A binder for this site has to deal with two kinds of chemistry at once. The target, a DUF4158 domain-containing protein from Streptosporangiales, presents a mostly helical surface where aromatic and aliphatic side chains sit right beside arginines and lysines. Covering the greasy parts risks taking water away from the charges next door.

Target sequence: MRTRWRCGRLGFALLLKYYTRHGRFPRGRAEFADEVVDYVARQVKVPASELGLYDWTGRTNEYHRAQIRDHLGFRVCGVVDAE

Starting binder, 94 residues: MEGLKKLLKKLGMSDEDIETFIGILNLLVDAIIENGKTPIESVFELAFNQAKEIADPKKMKKNRKAFKKEFIKALKEELKKQGVDYDEIIKEAN

Predicted structure:
């Protein structure tokens, strides 16, 4: 339980960081430089090795992407700038 | 920040879980700074959903208002450390 929870926090944090910088979601783990993973892992106090448990095509990933899009897509996709 | 940490502990987060949540808060602060007019309500909703995944969702739902108050207070504190006036950002964003 805790191991799945910890990888979920790291996965969410990486999606958040990627989306706020790129305006889109990554296609998978390969789009993250190891340095970015290490930085985010340090911020959320989850070992970077836990990321191996995060399923980039699973339900949790889909839920995290939906949450980020629903709440930040309005701002990150340029809606504020487009007014 | 101490108020938010005390509340999270009361709501069932271990000290380790609280540190992870604070890390997520810091990343949300970064998002506000990097993306300008990111709505605070959007940041809160993301944080609340993460807290529900970490702690007991029933306790979190019953304490949503208290959590929002403490989260916004903590968010203001972290933005101020970065030299950002949260009250000015909120006025301009609204």
């Amino acid at each position: 339980m805790r191991t799945r929870w910890r990888c979920g926090r790291l996965g969410f944090a990486l999606l958040l960081k990627y989306y706020t910088r790129h305006g889109r979601f990554p296609r998978g783990r390969a789009e993250f430089a190891d340095e970015v993973v290490d930085y985010v892992a340090r911020q959320v106090k989850v070992p970077a090795s836990e990321l191996g448990l995060y399923d980039w095509t699973g339900r949790t990933n889909e839920y995290h992407r939906a949450q980020i899009r629903d709440h930040l897509g309005f701002r990150v996709c340029g809606v504020v700038d487009a007014e | 920040m101490e108020g938010l940490k005390k509340l999270l502990k009361k709501l069932g987060m271990s000290d380790e879980d609280i540190e992870t949540f604070i890390g997520i808060l810091n990343l949300l602060v970064d998002a506000i700074i990097e993306n300008g007019k990111t709505p605070i309500e959007s940041v809160f909703e993301l944080a609340f959903n993460q807290a529900k995944e970490i702690a007991d969702p029933k306790k979190m739902k019953k304490n949503r208002k208290a959590f929002k108050k403490e989260f916004i207070k903590a968010l203001k504190e972290e933005l101020k450390k970065q030299g950002v006036d949260y009250d000015e950002i909120i006025k301009e964003a609204n």

No experiment backs what follows: both the structures and the binding outcomes were computed.

The starting binder worked mainly through two helices. Helix 2 set L27 and L28 against target A13 and L16, with acidic residues pairing off against target R2, R6 and K17. Helix 3 placed L46 among target F12, Q67, I68, H71 and L72. Each variant was built on the best design so far, the parent, and compared with it.

The model said D30->E + T38->Q + N49->K strengthened the interface. The longer E30 kept the salt bridge to target K17 and also reached target Y39, hydrogen-bonding to it and lying against it. In the loop between the helices, T38 had only grazed target L72, whereas Q38 rested on target R75. K49 traded a hydrogen bond to target Q67 for packing along target Y63 and Q67. Extra reach plausibly helped, though no swap could be credited alone. This became the parent.

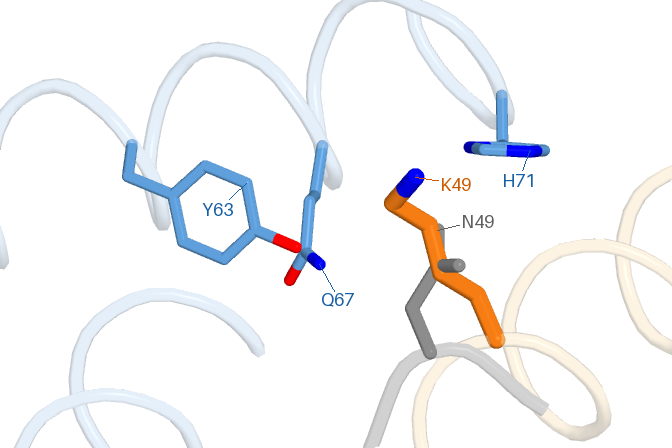
N49->K beside target Y63, Q67 and H71, with the old side chain in gray, the new one in orange and target residues in blue. Here and below, any dashes link polar atoms that lie close in one sampled model; only those that persist from model to model count as bonds in the text.

With E34->I + E45->M + K91->E, the predicted complex was looser than the parent's. I34 gave up a salt bridge to target K17 for contact with target T20, and binder E30 lost hold of target Y39. M45 settled against target H71, while position 91 stayed off the interface. The added packing apparently failed to repay the polar losses.

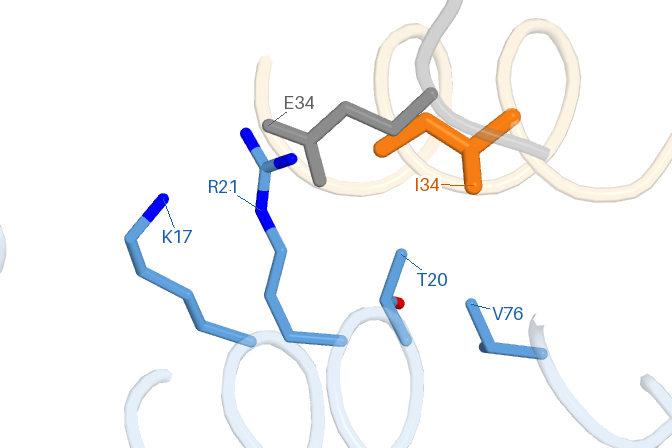
E34->I with target K17, T20, R21 and V76.

Were D17->N + E34->I + E45->M adopted, the target was expected to be held more weakly. Binder position 17 had no lasting contact either way. The shared swaps behaved as before, and the K17 bridge from binder position 34 and the E30 contacts with target Y39 vanished again. That cast suspicion on the shared pair without separating them.

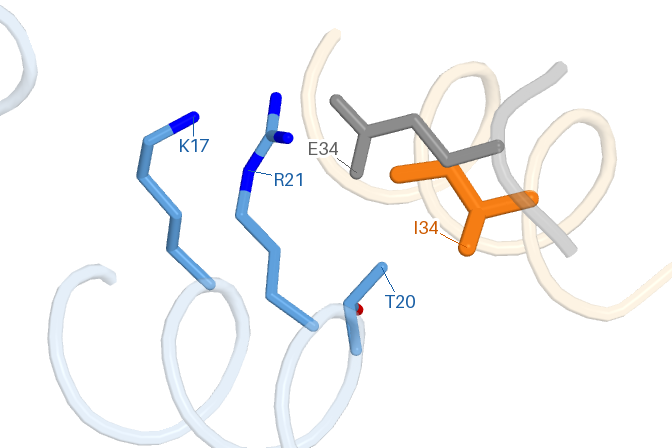
E34->I near target K17, T20 and R21.

When I24->L + L28->I + E34->L went into the parent, predicted binding weakened. L24 extended from target F12 to A13 and V44, but the beta-branched I28 only skimmed target L16, where leucine had packed. L34 forfeited the bridge to target K17, and binder E16 and E30 lost target R6 and Y39 respectively. Losses along helix 2 seem to have outweighed the local gain.

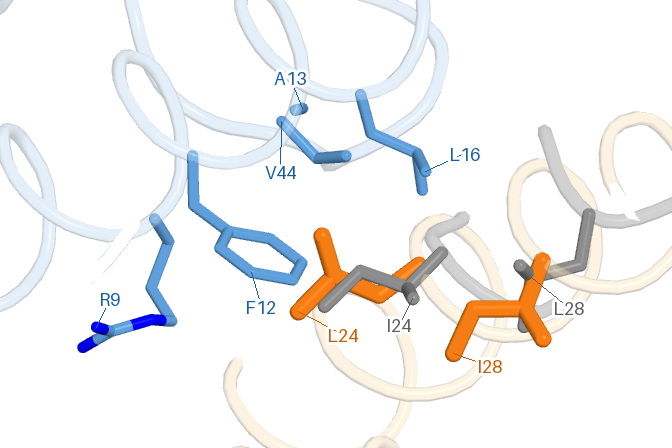
I24->L + L28->I among target R9, F12, A13, L16 and V44.

Binding-wise, the E19->N + N26->V + E30->M variant was predicted to be impaired. Binder position 19 still leaned on target K45, and position 26 still only brushed target Q43. The clear change was M30, which had no carboxylate to offer target K17 or Y39 and made no stable contact. Binder E34 lost its K17 bridge too, so neither position paired with that lysine.

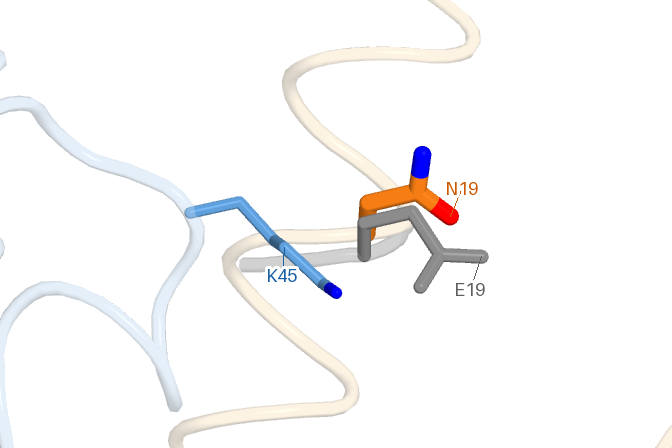
E19->N next to target K45.

Following E34->L + Q38->K + I54->M, the modelled complex was about equally stable, and the parent stayed. L34 again dropped target K17, and binder E30 lost target Y39. However, K38 left target R75 to hydrogen-bond to the target's L72 backbone and pack on F74, while binder D17 and E30 found target R9 and R21. M54 lay on R9 as isoleucine had. The new polar contacts may have offset the losses.

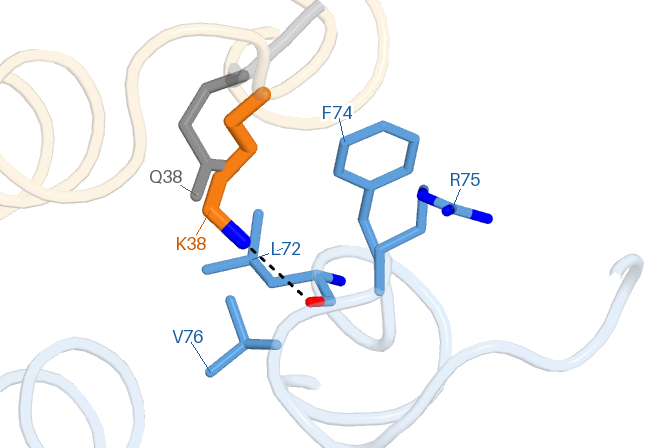
Q38->K with target L72, F74, R75 and V76.

According to the model, E19->L + I24->T + E45->F weakened the interface. Binder I24 had packed on target F12, but the smaller, more polar threonine made only glancing contact there. L19 loosened its contact with target K45. F45 did pack on target H71, evidently too little to make up for thinner packing along helix 2.

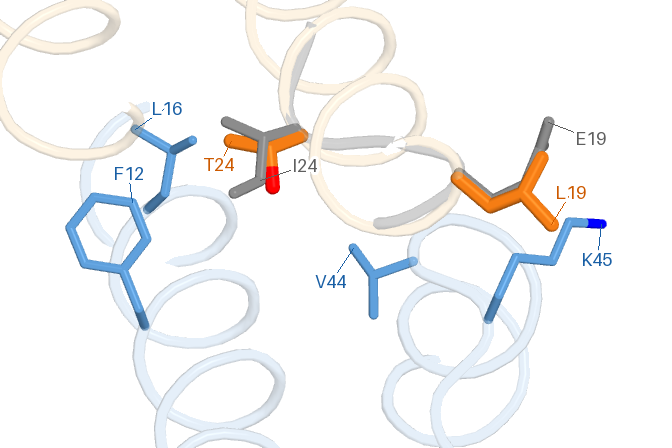
I24->T + E19->L with target F12, L16, V44 and K45.

The complex bearing E45->D + L46->K + K49->I was predicted to be far looser, and the model could not place the binder reliably. That left only the old contacts to reason from. Binder L46 had nestled among target F12, Q67, H71 and L72, where burying a lysine charge should be costly. Shortening positions 45 and 49, beside target H71 and Y63, may have contributed.

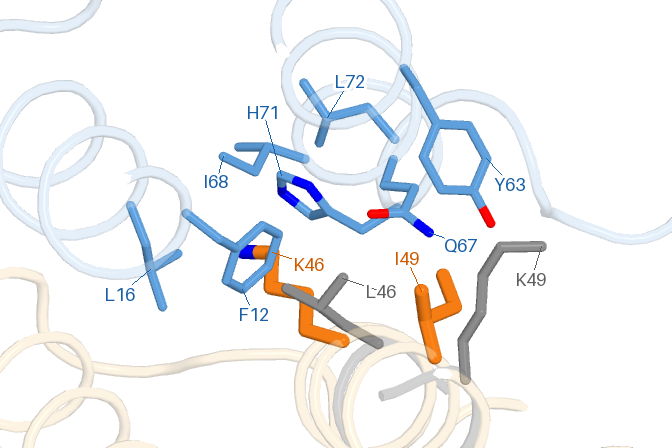
L46->K + K49->I with target F12, L16, Y63, Q67, I68, H71 and L72.

Adopting E16->D + L27->R + E30->D was expected to leave the target held much more weakly, again with no trustworthy binding geometry. Binder L27 had sat on target A13, so arginine would bring bulk and positive charge to a small nonpolar spot near target K17. The aspartates also shortened acids that had reached target R6, K17 and Y39. The start had managed with D30, making R27 the likelier culprit.

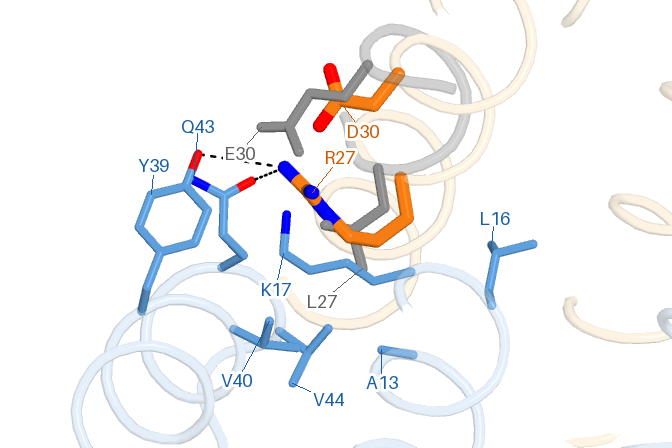
L27->R + E30->D with target A13, L16, K17, Y39, V40, Q43 and V44.

Introducing G23->N + L27->D + L46->V sharply weakened predicted binding, and the binder found no convincing position. Presumably D27 put a charge against target A13, V46 was too short to fill the space by target F12 and L72, and N23 added bulk where glycine had lain close to target Q43 and V44. Any of these could have mattered.

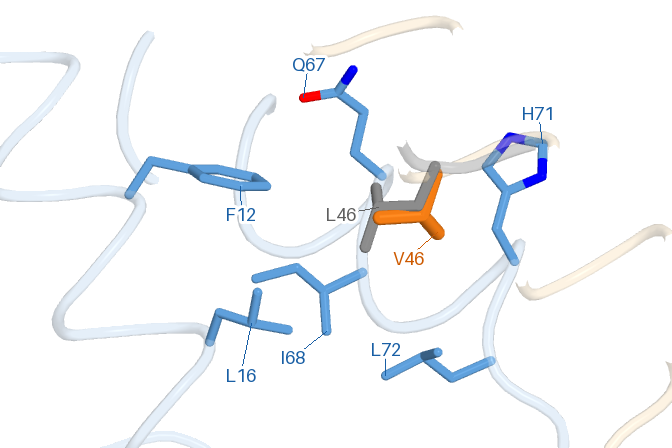
L46->V among target F12, L16, Q67, I68, H71 and L72.

For binding, G23->A + K49->W + E53->Q was computed to be badly impaired. W49 spread over target F12, Y63, H64 and Q67, and A23 packed on target V44. But Q53 lost the glutamate's hydrogen bonds to target Y63 and Q67, and binder T20 lost target R9 and V44, including its backbone hydrogen bond. The added bulk may have shifted helix 2 out of its seat.

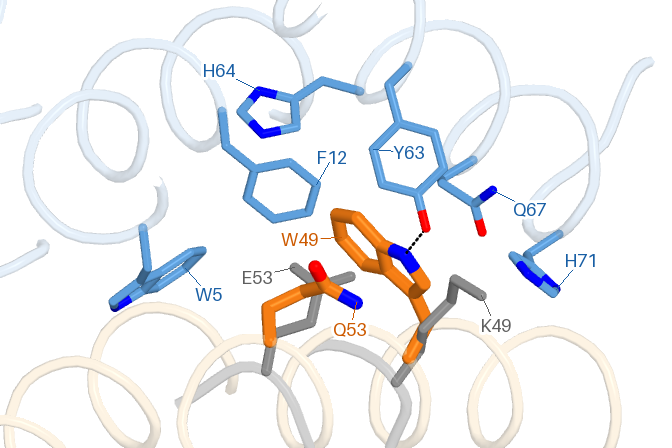
K49->W + E53->Q with target W5, F12, Y63, H64, Q67 and H71.

After P39->V + V43->K + E53->A, the predicted complex was much less stable. Binder V39 lost the proline's contact with target R75, and A53 could not hydrogen-bond to target Y63 or Q67. Binder K43 packed on target L72, which valine had hardly reached, but brought a charge to a leucine. Both that mismatch and the lost polar contacts were plausible costs.

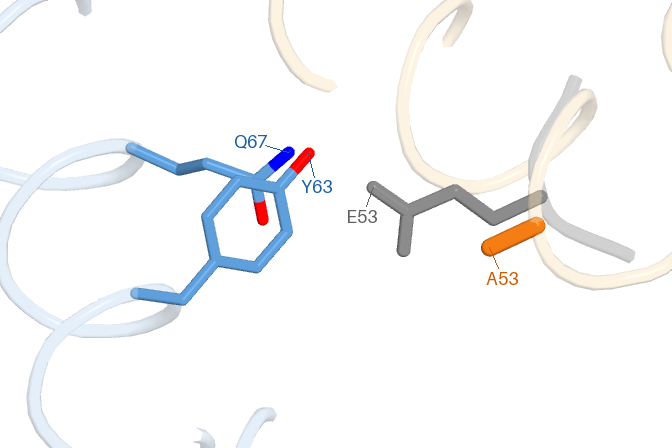
E53->A facing target Y63 and Q67.

The model said Q38->R + Q50->S + E53->N left the interface about as strong, so the parent was retained. R38 exchanged target R75 for a hydrogen bond to the target's L72 backbone. S50 lost packing on target F12 but still bonded to target Q67, and N53 kept the bond to target Y63. This suggested that hydrogen bonding at binder position 53 mattered more than charge.

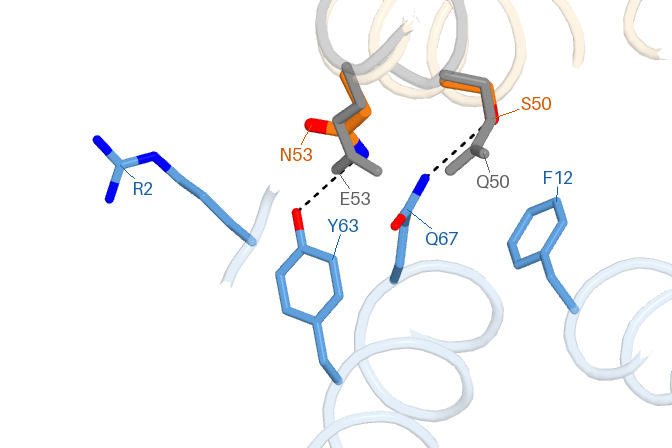
E53->N + Q50->S with target R2, F12, Y63 and Q67.

With N26->R + Q38->L + P39->R, the complex was predicted to be tighter, and this became the parent. L38 kept contact with target R75 and added target L72, a natural partner for leucine. R26 only grazed target Q43, like the asparagine before it. R39 packed on target R75 as proline had, despite putting like charges together. The leucine offered the simplest explanation, though it was not tested alone.

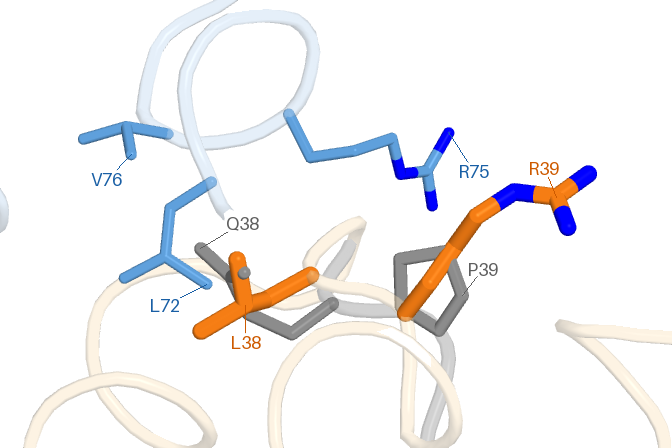
Q38->L + P39->R beside target L72, R75 and V76.

With E45->M + I54->M + K73->E adopted, the target was expected to be held more tightly, and these swaps were carried forward too. The contacts did not explain why. Binder position 45 still only skimmed target H71, position 54 still lay on target R9, and position 73 remained off the interface. Since M45 had also appeared in weaker variants, its value could not be judged from those alone.

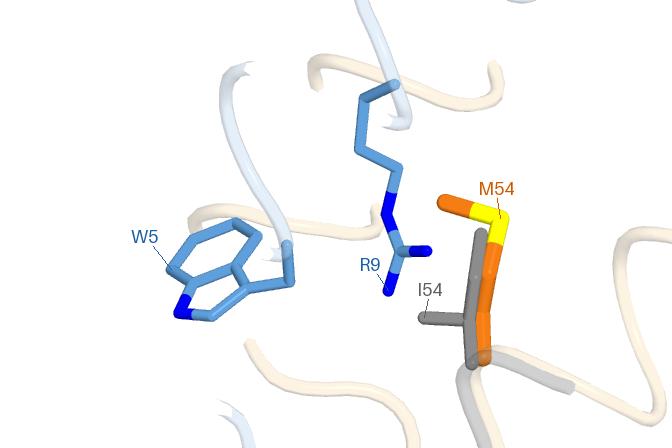
I54->M with target W5 and R9.

When E19->D + T20->M + Q50->G entered this parent, predicted binding fell. Binder M20 packed on target R9 and V46 but lacked the hydroxyl for threonine's hydrogen bond to the target's V44 backbone. G50 lost contact with target F12, and glycine also tends to destabilize helices. D19 stayed against target K45, so the other two swaps looked more suspect.

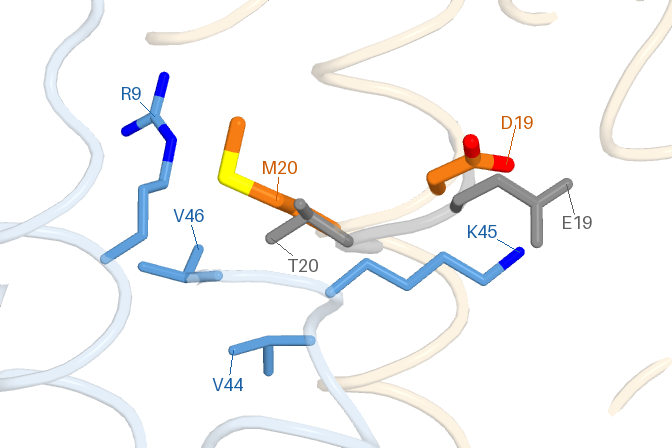
T20->M + E19->D with target R9, V44, K45 and V46.

In binding terms, the T20->Y + G23->H + N35->Y variant was predicted to be severely impaired. All the rings found partners: Y20 on target R9 and V44, H23 on target Q43 and V44, and Y35 on target F74. Yet the hydrogen bond to the V44 backbone disappeared, binder L27 left target Q43, and binder E30 left target Y39. The rings probably propped helix 2 away from its earlier position.

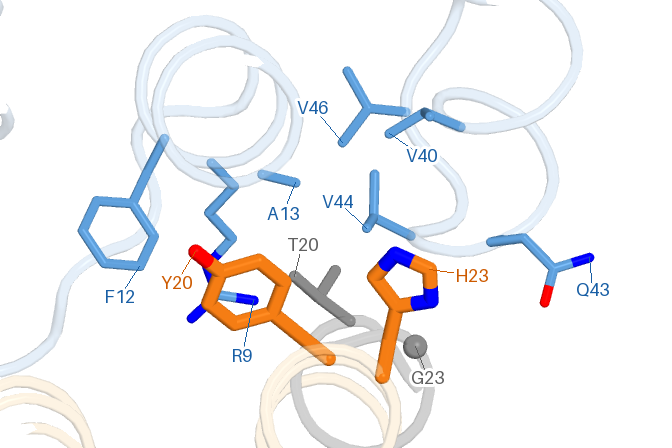
T20->Y + G23->H with target R9, F12, A13, V40, Q43, V44 and V46.

Following G23->I + E34->Y + K37->I, the modelled complex was far less stable. Y34 replaced salt bridges to target K17 and R21 with packing on R21, and I37 just reached target R75. I23 pressed on target Q43 and V44 where glycine had left room, and binder T20 lost its backbone hydrogen bond even though it was unchanged. That again pointed to crowding at binder position 23.

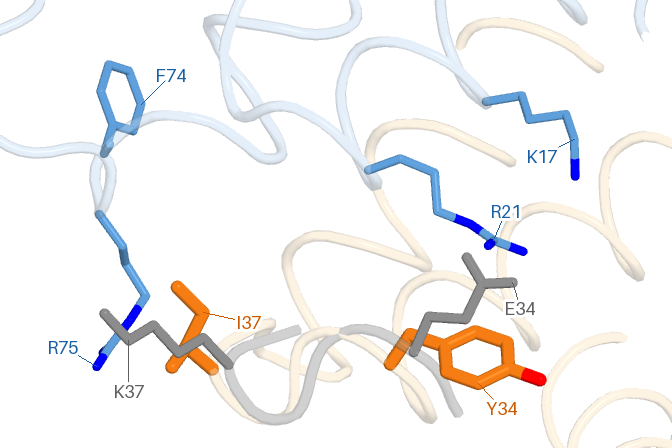
E34->Y + K37->I with target K17, R21, F74 and R75.

The best design overall therefore carried N26->R + D30->E + T38->L + P39->R + E45->M + N49->K + I54->M + K73->E. It was predicted to bind far better than the start, with a confidently modelled interface.

Final binder: MEGLKKLLKKLGMSDEDIETFIGILRLLVEAIIENGKLRIESVFMLAFKQAKEMADPKKMKKNRKAFKKEFIEALKEELKKQGVDYDEIIKEAN

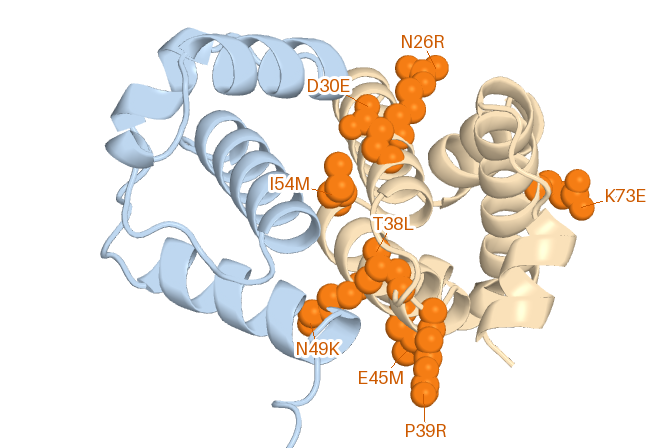
The whole final complex, with the target in pale blue, the binder in pale orange and side chains that differ from the start as orange spheres.

For this target, the predictions favored a nonpolar core of binder I24, L27, L28 and L46 over target F12, A13, L16 and L72, extended by leucine at binder position 38. Every variant that changed a core residue lost ground, and those with a charge at 27 or 46 did so heavily, although always alongside other swaps. Near target V44 they favored small residues, with binder T20 bonding to the backbone and glycine at 23. Even alanine there came with a large predicted loss.

Around that core, the predictions favored glutamates at binder positions 30 and 34 for target K17, R21 and Y39, and a hydrogen-bonding partner for target Y63 at binder position 53. Long, flexible side chains suited positions 49 and 54, beside target Q67 and R9. The moves to avoid were charging or shrinking the core, crowding positions 20 and 23, and trading a working polar contact for extra packing with nothing to replace it.